# Mutations in a nanobody designed against PheA

The target was the bifunctional chorismate mutase/prephenate dehydratase (PheA) of Buchnera aphidicola subsp. Baizongia pistaciae.

Target sequence: MTLKNALLAFRNAINILDKNLINLLAKRKQLSLNIAHTKVKNNYPVRDIEREQMLLKNLTILGEKHFLNKKYIESLFSIILEDSVLTQKKWIKKYNLNKYKLEKISFLGSFGSYSHLAAQKYAKKHSKILTDKIYKNFSDVITSVEQQQSTYAILPIENQSSGLIIEVYKLLQKTPLFIIGNIYIHANHCLLAKKYTPILKIQKIYSHIQPFKQCSKFISLFPNWKLSNTTSTSEAIQHVAKENDNTIAALGNESYGELNKLEVIAKNISNKRNNITQFIILAQKKTYITNKKTHLKTIILISKKNENCEKIIRNILHKNKITLLKLKYYVTSKVLLEKIFFIEIENIYCIKHILKQFTIEIKCIKILGCF

Starting nanobody, numbered sequentially along the chain: QVQLVESGGGVVQPGRSLRLSCAASGFTFDVYSMGWYRQAPGKQRELVASIKSEGDNTDYAFSVKGRFTISRDNSKNTMYLQMNSLKPEDTAVYYCARGASWNDEWWFDVWGQGTQVTVSS

Predicted structure:
Amino acid sequence: MTLKNALLAFRNAINILDKNLINLLAKRKQLSLNIAHTKVKNNYPVRDIEREQMLLKNLTILGEKHFLNKKYIESLFSIILEDSVLTQKKWIKKYNLNKYKLEKISFLGSFGSYSHLAAQKYAKKHSKILTDKIYKNFSDVITSVEQQQSTYAILPIENQSSGLIIEVYKLLQKTPLFIIGNIYIHANHCLLAKKYTPILKIQKIYSHIQPFKQCSKFISLFPNWKLSNTTSTSEAIQHVAKENDNTIAALGNESYGELNKLEVIAKNISNKRNNITQFIILAQKKTYITNKKTHLKTIILISKKNENCEKIIRNILHKNKITLLKLKYYVTSKVLLEKIFFIEIENIYCIKHILKQFTIEIKCIKILGCF
Amino acid sequence: QVQLVESGGGVVQPGRSLRLSCAASGFTFDVYSMGWYRQAPGKQRELVASIKSEGDNTDYAFSVKGRFTISRDNSKNTMYLQMNSLKPEDTAVYYCARGASWNDEWWFDVWGQGTQVTVSS
Repeated sequence: MTLKNALLAFRNAINILDKNLINLLAKRKQLSLNIAHTKVKNNYPVRDIEREQMLLKNLTILGEKHFLNKKYIESLFSIILEDSVLTQKKWIKKYNLNKYKLEKISFLGSFGSYSHLAAQKYAKKHSKILTDKIYKNFSDVITSVEQQQSTYAILPIENQSSGLIIEVYKLLQKTPLFIIGNIYIHANHCLLAKKYTPILKIQKIYSHIQPFKQCSKFISLFPNWKLSNTTSTSEAIQHVAKENDNTIAALGNESYGELNKLEVIAKNISNKRNNITQFIILAQKKTYITNKKTHLKTIILISKKNENCEKIIRNILHKNKITLLKLKYYVTSKVLLEKIFFIEIENIYCIKHILKQFTIEIKCIKILGCF
Repeated sequence: QVQLVESGGGVVQPGRSLRLSCAASGFTFDVYSMGWYRQAPGKQRELVASIKSEGDNTDYAFSVKGRFTISRDNSKNTMYLQMNSLKPEDTAVYYCARGASWNDEWWFDVWGQGTQVTVSS
């Protein structure tokens, strides 16, 4: 063997070791980020001089056992520790800036409602920290964004059991806000009571009329139960939580029950298993443009006073080879056969051309948003 | 200013009927859900009936179902409660309310001053 072949073999071995060193440094950096997260939660300072000095001392002792120079190890790990401190400081600075400059999301409901859950799901999906603003009607939810008191509104538009939420569709006709996304929430009704409540001890159930209708098969298994109407499932849960009574229960959502320290006595008790509510997110045009990314679909409102509007819509889309994703409508006048259509179409390269064709043939068209 | 004014209350004998009206002003009536609540002396306010903005979706408390009928006329900004087969336990102050409702949630933010209904021999 030549010296040249031995040198090449050693260089290849060093390359393998260097790849392993880089991988370990990357893993160490990730642990530093996890430490920063923990430090923020417990209000600990980033720099711990005593810890750093002890770590360097221990590493130099370990290095000397492996015949590595003390000054070399000190220099190497000082660089690594300074990078760790800088990485943690940058992360905490970004965290604090986001914490103090929170955008607001408005919705109808109460803490723990399905609208609240939808707002939380939207925030998580988009990696946002949002301040909740709760209202008692849909109009105020929308107005809060129109007046820039909040950045986002989240509103239900359809529920599989209840159908279209016409009040919201009417407001969409009038608002200048844009739809920027959607969220789907499963309605999971639960029987909720104080901890250690046997189901056979229960005598009275509180809830809104809708959950009673939706859970009627389950309720029929207990014919001696007395049913008491409340304004909302949230009210029923609060009432059961407040009373010192192991003979009462509420029908409502699991999350609000847990917030009120109630136990789930029975789960998935609805007559239909897949009760899904679709929520939309509304924002100002400025926010819509600023947060614009990849859009997969366009939502269009079409107002028409006469019949055949649906056929015209389908013909235009067919001629242009555009996929119709959804078509919804409601009747504004049965006498005049007036309908308002909400359509979702695939996002296309030449949307302006298609909008011109809609405007020529239909004349009353509004783009509600792309997302 | 947003306002709800109830009318049509009074004193009636058991088994008779009353019709309550709620006149609304100062807001766009046809985008809100509406409801009737009642409160008997010493009791908490309870939902009696509710109606969505189009008038085609109604809910009733179990105690009044089949006897009371809620309706609305969006052209007149008015909501109604037809109360038939009245019982002494229907004695209460009846309140008109404006709000929103969907699925399992109701929220009402504006209330009328109430109208007294008394059912007695």

Every structure and every effect on binding described here came from computation, and none was measured in an experiment.

1. The first design changed asparagine 103 to aspartate, in the nanobody's CDR3 loop. Asn103 had only grazed the target's Tyr114, Asn159, Ser162, Ala187 and Asn275. The mutation was predicted to be harmless but no help, so the starting sequence remained the working design. Asp103 rested against target Tyr114, while elsewhere binder Asp56 gained a salt bridge to target Lys334 and binder Asp59 traded its hydrogen bond with Gln210 for one with His208. Gains and losses may simply have cancelled.

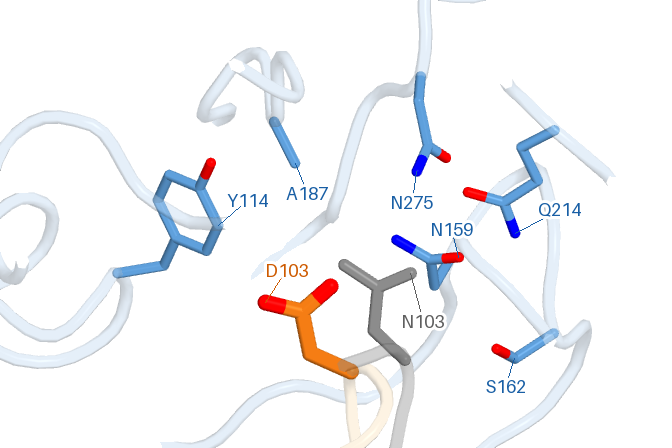
Asparagine 103 to aspartate near target Tyr114, Asn159 and Ser162, with the old side chain in gray, the new one in orange and target residues in blue. Throughout, dashed lines are the polar contacts of just the one model drawn; some don't hold up in repeat predictions, and the text doesn't count them.

2. Next came asparagine 103 to glycine, which removed that same loosely placed side chain. This design was predicted to bind better and became the working design. The Gly103 backbone formed a hydrogen bond to target Ser162, and the neighboring binder Trp102 picked up target Leu108 while leaving Tyr114, Thr277 and Phe279. Glycine allows backbone angles that other residues resist, which may have let the loop settle against Ser162.

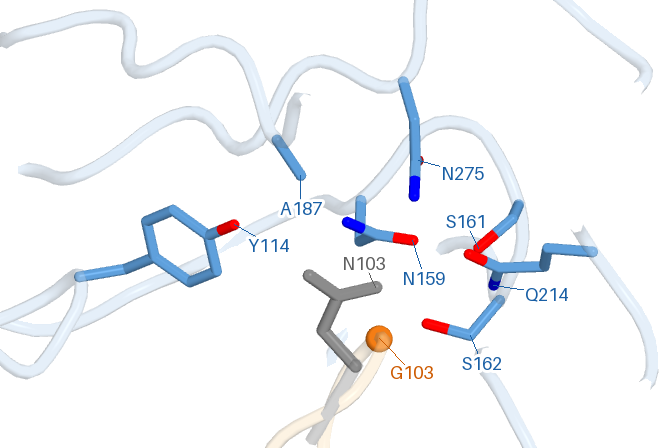
Asparagine 103 to glycine, with target Tyr114, Asn159, Ser162 and Asn275.

3. This design combined aspartate 59 to tryptophan, in CDR2, with tryptophan 106 to histidine, in CDR3. Asp59 had made a hydrogen bond to target Gln210 and a salt bridge to Lys213, and Trp106 had lain against target His208. By the model, the result was far less likely to bind, and it was dropped. The nanobody could not be placed reliably on the target. Replacing a paired charge with a bulky ring was a plausible cause, though neither mutation was tested alone.

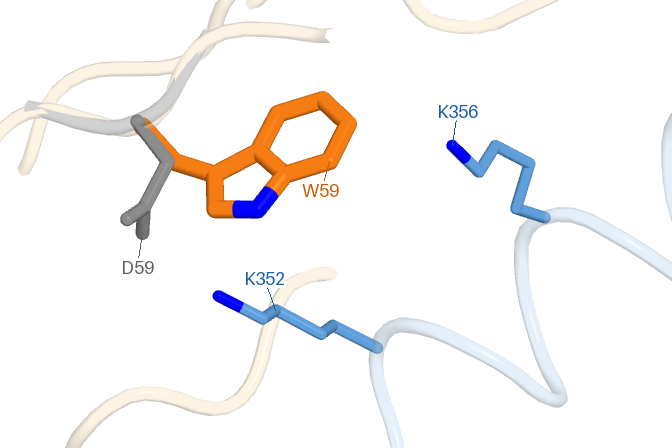
Aspartate 59 to tryptophan, with the earlier binder laid onto the new pose and target Lys352 and Lys356 drawn.

4. Adjacent CDR3 residues changed together: tryptophan 106 to glutamine and tryptophan 107 to leucine. Trp106 had touched target His208, and Trp107 had covered target Leu108, Gly109, Ser110 and Ser113. The calculation disfavored the pair, and the working design stood. Gln106 kept the His208 contact and added a hydrogen bond to it, plus a backbone bond to target Thr231, but Leu107 reached only Leu108 and Gly109. Losing the broad aromatic surfaces may have cost more than the new polar contacts returned.

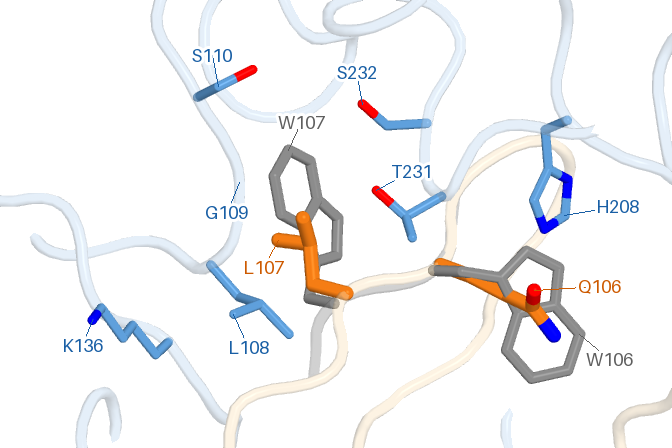
Tryptophan 106 to glutamine and tryptophan 107 to leucine, with target Leu108, Gly109, His208 and Thr231.

5. Also in CDR3, alanine 100 to aspartate was paired with aspartate 104 to asparagine. Ala100 had sat against target Phe138, while Asp104 had hydrogen bonded to target His189 and touched Pro211. Together the mutations were predicted to destabilize the complex severely, and neither was kept. No dependable binding geometry emerged. A charge beside the phenylalanine ring could have been costly, as could the loss of one beside the histidine.

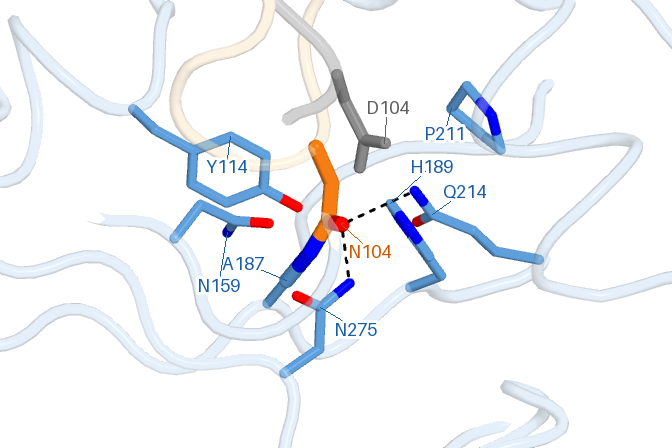
Aspartate 104 to asparagine, with target Tyr114, His189 and Pro211.

6. The next design carried valine 31 to aspartate, in CDR1, and tryptophan 106 to tyrosine. Val31 had leaned on target Lys170, and Trp106 on target His208. The calculation favored this combination, and both mutations entered the working design. Asp31 formed salt bridges with target Lys170 and Lys174, whereas Tyr106 made no consistent contact in this model. Matching an acid to the lysines seemed the likelier source of the gain, although the two effects were not separated.

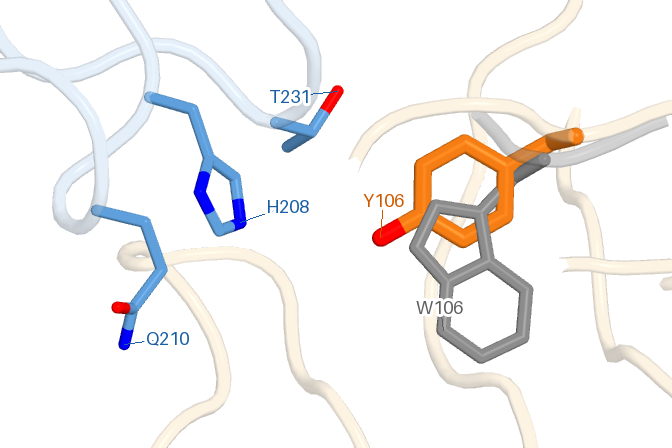
Tryptophan 106 to tyrosine, with target His208, Gln210 and Thr231.

7. Within CDR1, aspartate 31 to valine came with serine 33 to asparagine. Asp31 had paired with target Lys170 and Lys174, and Ser33 had hydrogen bonded to target Glu167 through both backbone and side chain. This design was predicted to bind much worse and was set aside. Its placement was too uncertain for contacts to be read. Valine cannot make salt bridges, and asparagine may have been too long to take over the serine's role at Glu167.

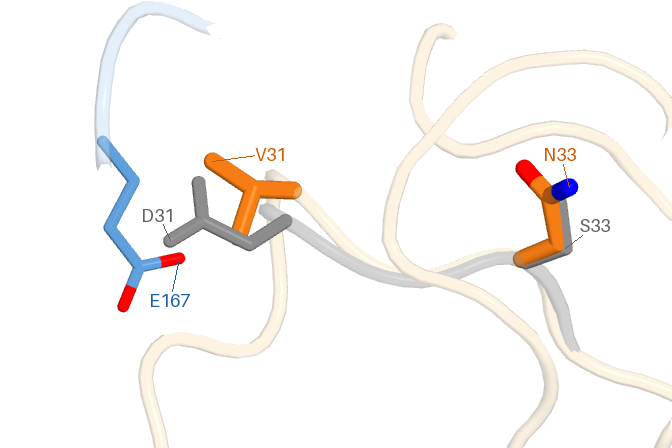
Aspartate 31 to valine and serine 33 to asparagine, with target Glu167 and the earlier binder laid onto the new pose.

8. Aspartate 31 to valine was then combined with aspartate 109 to asparagine, in CDR3. Asp31 had engaged the same lysines, while Asp109 had touched target Lys136 and hydrogen bonded to Asn137. The pair was predicted to be very harmful, so both aspartates stayed. The model offered no trustworthy arrangement of the complex. Each mutation removed a negative charge beside a target lysine, which suggested a loss of electrostatic attraction.

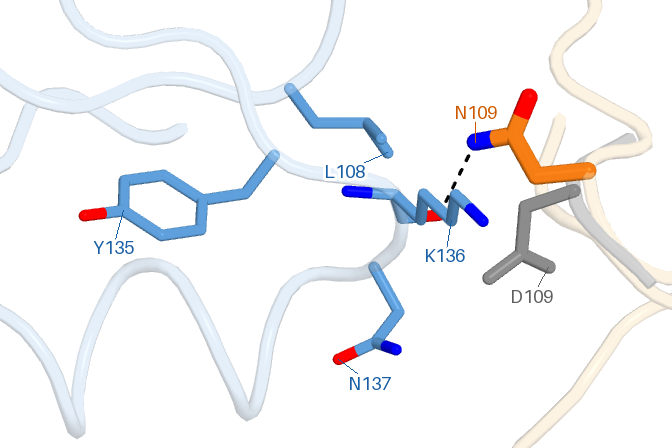
Aspartate 109 to asparagine, with target Lys136 and Asn137 and the earlier binder laid onto the new pose.

9. A single mutation followed, glycine 103 to valine, where the backbone had bonded to target Ser162. The nanobody became far less likely to bind, by the model, and glycine was retained. No convincing docked position was found. Valine branches close to the backbone and restricts its angles, so it probably interfered with the loop shape that glycine had allowed.

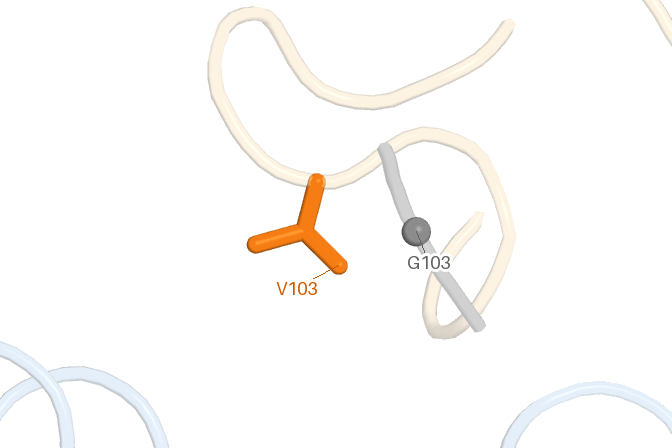
Glycine 103 to valine, with the earlier binder laid onto the new pose and no target residue within drawing distance.

10. In CDR2, lysine 52 to glutamine replaced a side chain that had hydrogen bonded to the backbone of target Ser162. Predicted binding was essentially unchanged, and the working design kept its lysine. Gln52 only brushed target Ser162, Leu164 and Glu167. However, binder Asn57 now bonded to the Ser162 backbone, and the backbone of binder Ser53 to Glu167, which may have made up the difference.

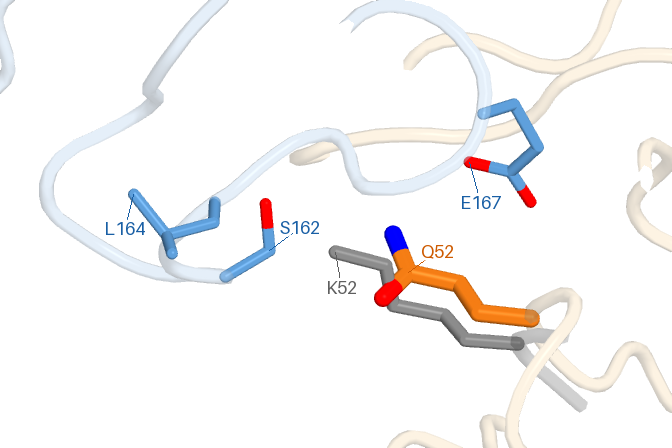
Lysine 52 to glutamine, with target Ser162, Leu164 and Glu167.

11. This design joined aspartate 31 to valine with serine 53 to alanine, in CDR2. Asp31 had bridged to target Lys170 and Lys174, and Ser53 had rested against target Glu167. It was strongly disfavored by the calculation and went no further. The modelled complex was too uncertain to interpret. Loss of the salt bridges was a reasonable suspect, as in designs 7 and 8, but valine was never restored alone, and removing a hydroxyl beside Glu167 may also have mattered.

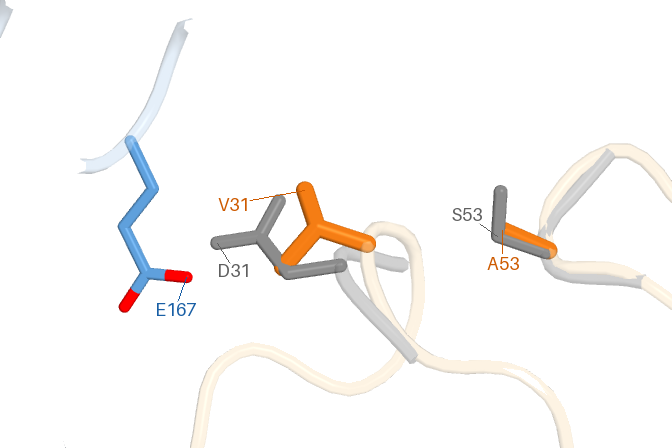
Aspartate 31 to valine and serine 53 to alanine, with target Glu167 and the earlier binder laid onto the new pose.

12. Lysine 52 to arginine again altered the residue that had bonded to the backbone of target Ser162. The mutation was predicted to stabilize the complex and joined the working design. Arg52 hydrogen bonded to the backbones of both Ser162 and Leu164, and binder Ser53 gained backbone and side-chain bonds to target Glu167. Arginine carries the same charge as lysine, so the benefit probably came from its longer reach and wider spread of hydrogen bond donors.

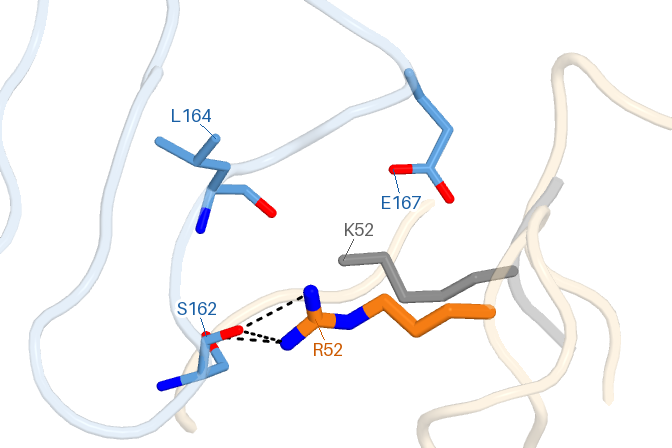
Lysine 52 to arginine, with target Ser162, Leu164 and Glu167.

13. Glycine 103 to serine put a small polar side chain where only backbone had met target Ser162. The design was predicted to bind far worse, and glycine stayed. Ser103 kept the Ser162 bond and added one to target Asn275, but the nanobody shifted. In CDR1, Asp30 and Ser33 lost hydrogen bonds to target Lys170 and Glu167, respectively, and Asp31 lost its salt bridge to Lys174. Accommodating serine apparently disturbed contacts well beyond its own loop.

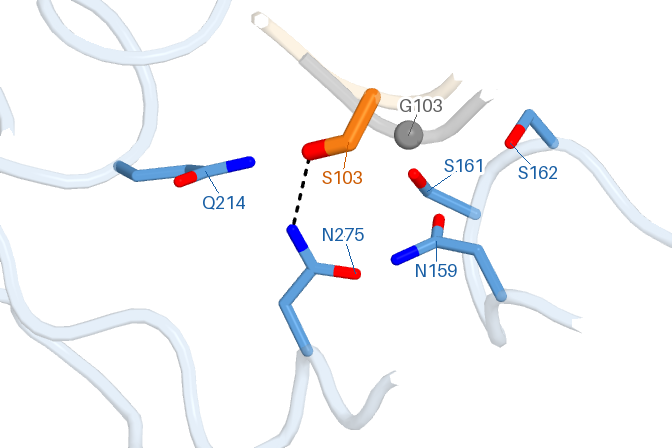
Glycine 103 to serine, with target Asn159, Ser162 and Asn275.

14. In CDR3, tryptophan 102 to methionine accompanied tyrosine 106 to asparagine. Trp102 had nestled among target Leu108, Phe138, Pro156 and Ile165, and Tyr106 by now lay against target His208 and Gln210, hydrogen bonding to the latter. The calculation heavily disfavored the pair, and neither was carried forward. Met102 kept the hydrophobic contacts except Ile165, while Asn106 bonded to His208 and the backbone of target Thr231. Binder Arg52 and Gly103 both lost their bonds to target Ser162. One or both aromatic rings may have helped hold the surrounding loops in place.

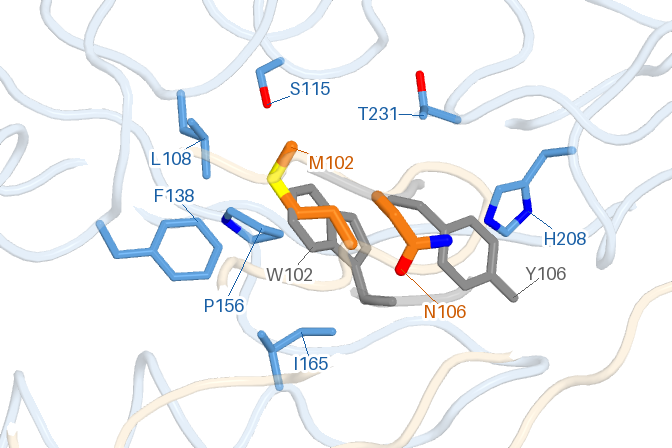
Tryptophan 102 to methionine and tyrosine 106 to asparagine, with target Leu108, Phe138, Pro156, Ile165 and His208.

The best design overall was design 12, which carried valine 31 to aspartate, lysine 52 to arginine, asparagine 103 to glycine and tryptophan 106 to tyrosine. It was predicted to bind far better than the starting nanobody, and its interface was modelled with confidence.

Final sequence: QVQLVESGGGVVQPGRSLRLSCAASGFTFDDYSMGWYRQAPGKQRELVASIRSEGDNTDYAFSVKGRFTISRDNSKNTMYLQMNSLKPEDTAVYYCARGASWGDEYWFDVWGQGTQVTVSS

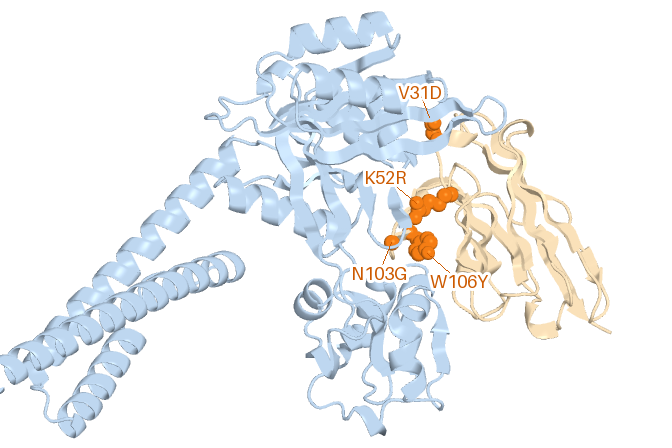
The whole final complex, with the target in pale blue, the binder in pale orange and the side chains that differ from the start as orange spheres.

For this target, the predictions favored a binder with complementary charges: acids at 31 and 54 facing the target's Lys170 and Lys174 patch, at 59 facing Lys213, and at 109 beside Lys136. They also favored hydrogen bond donors, with Arg52 reaching the target backbone at Ser162 and Leu164, and small serines at 33 and 53 meeting Glu167. In CDR3, the preferred binder had Trp102 in the hydrophobic patch around target Phe138, a small Ala100 against the same ring, Asp104 at target His189, Tyr106 by target His208, and Trp107 across the target loop beginning at Leu108. Many of these preferences rested on paired mutations, and only Arg52 and Gly103 were shown to help individually. The calculations argued against giving position 103 a side chain, stripping acids from beside target lysines, or trading the CDR3 aromatic rings for smaller nonaromatic groups, even when new hydrogen bonds appeared in return.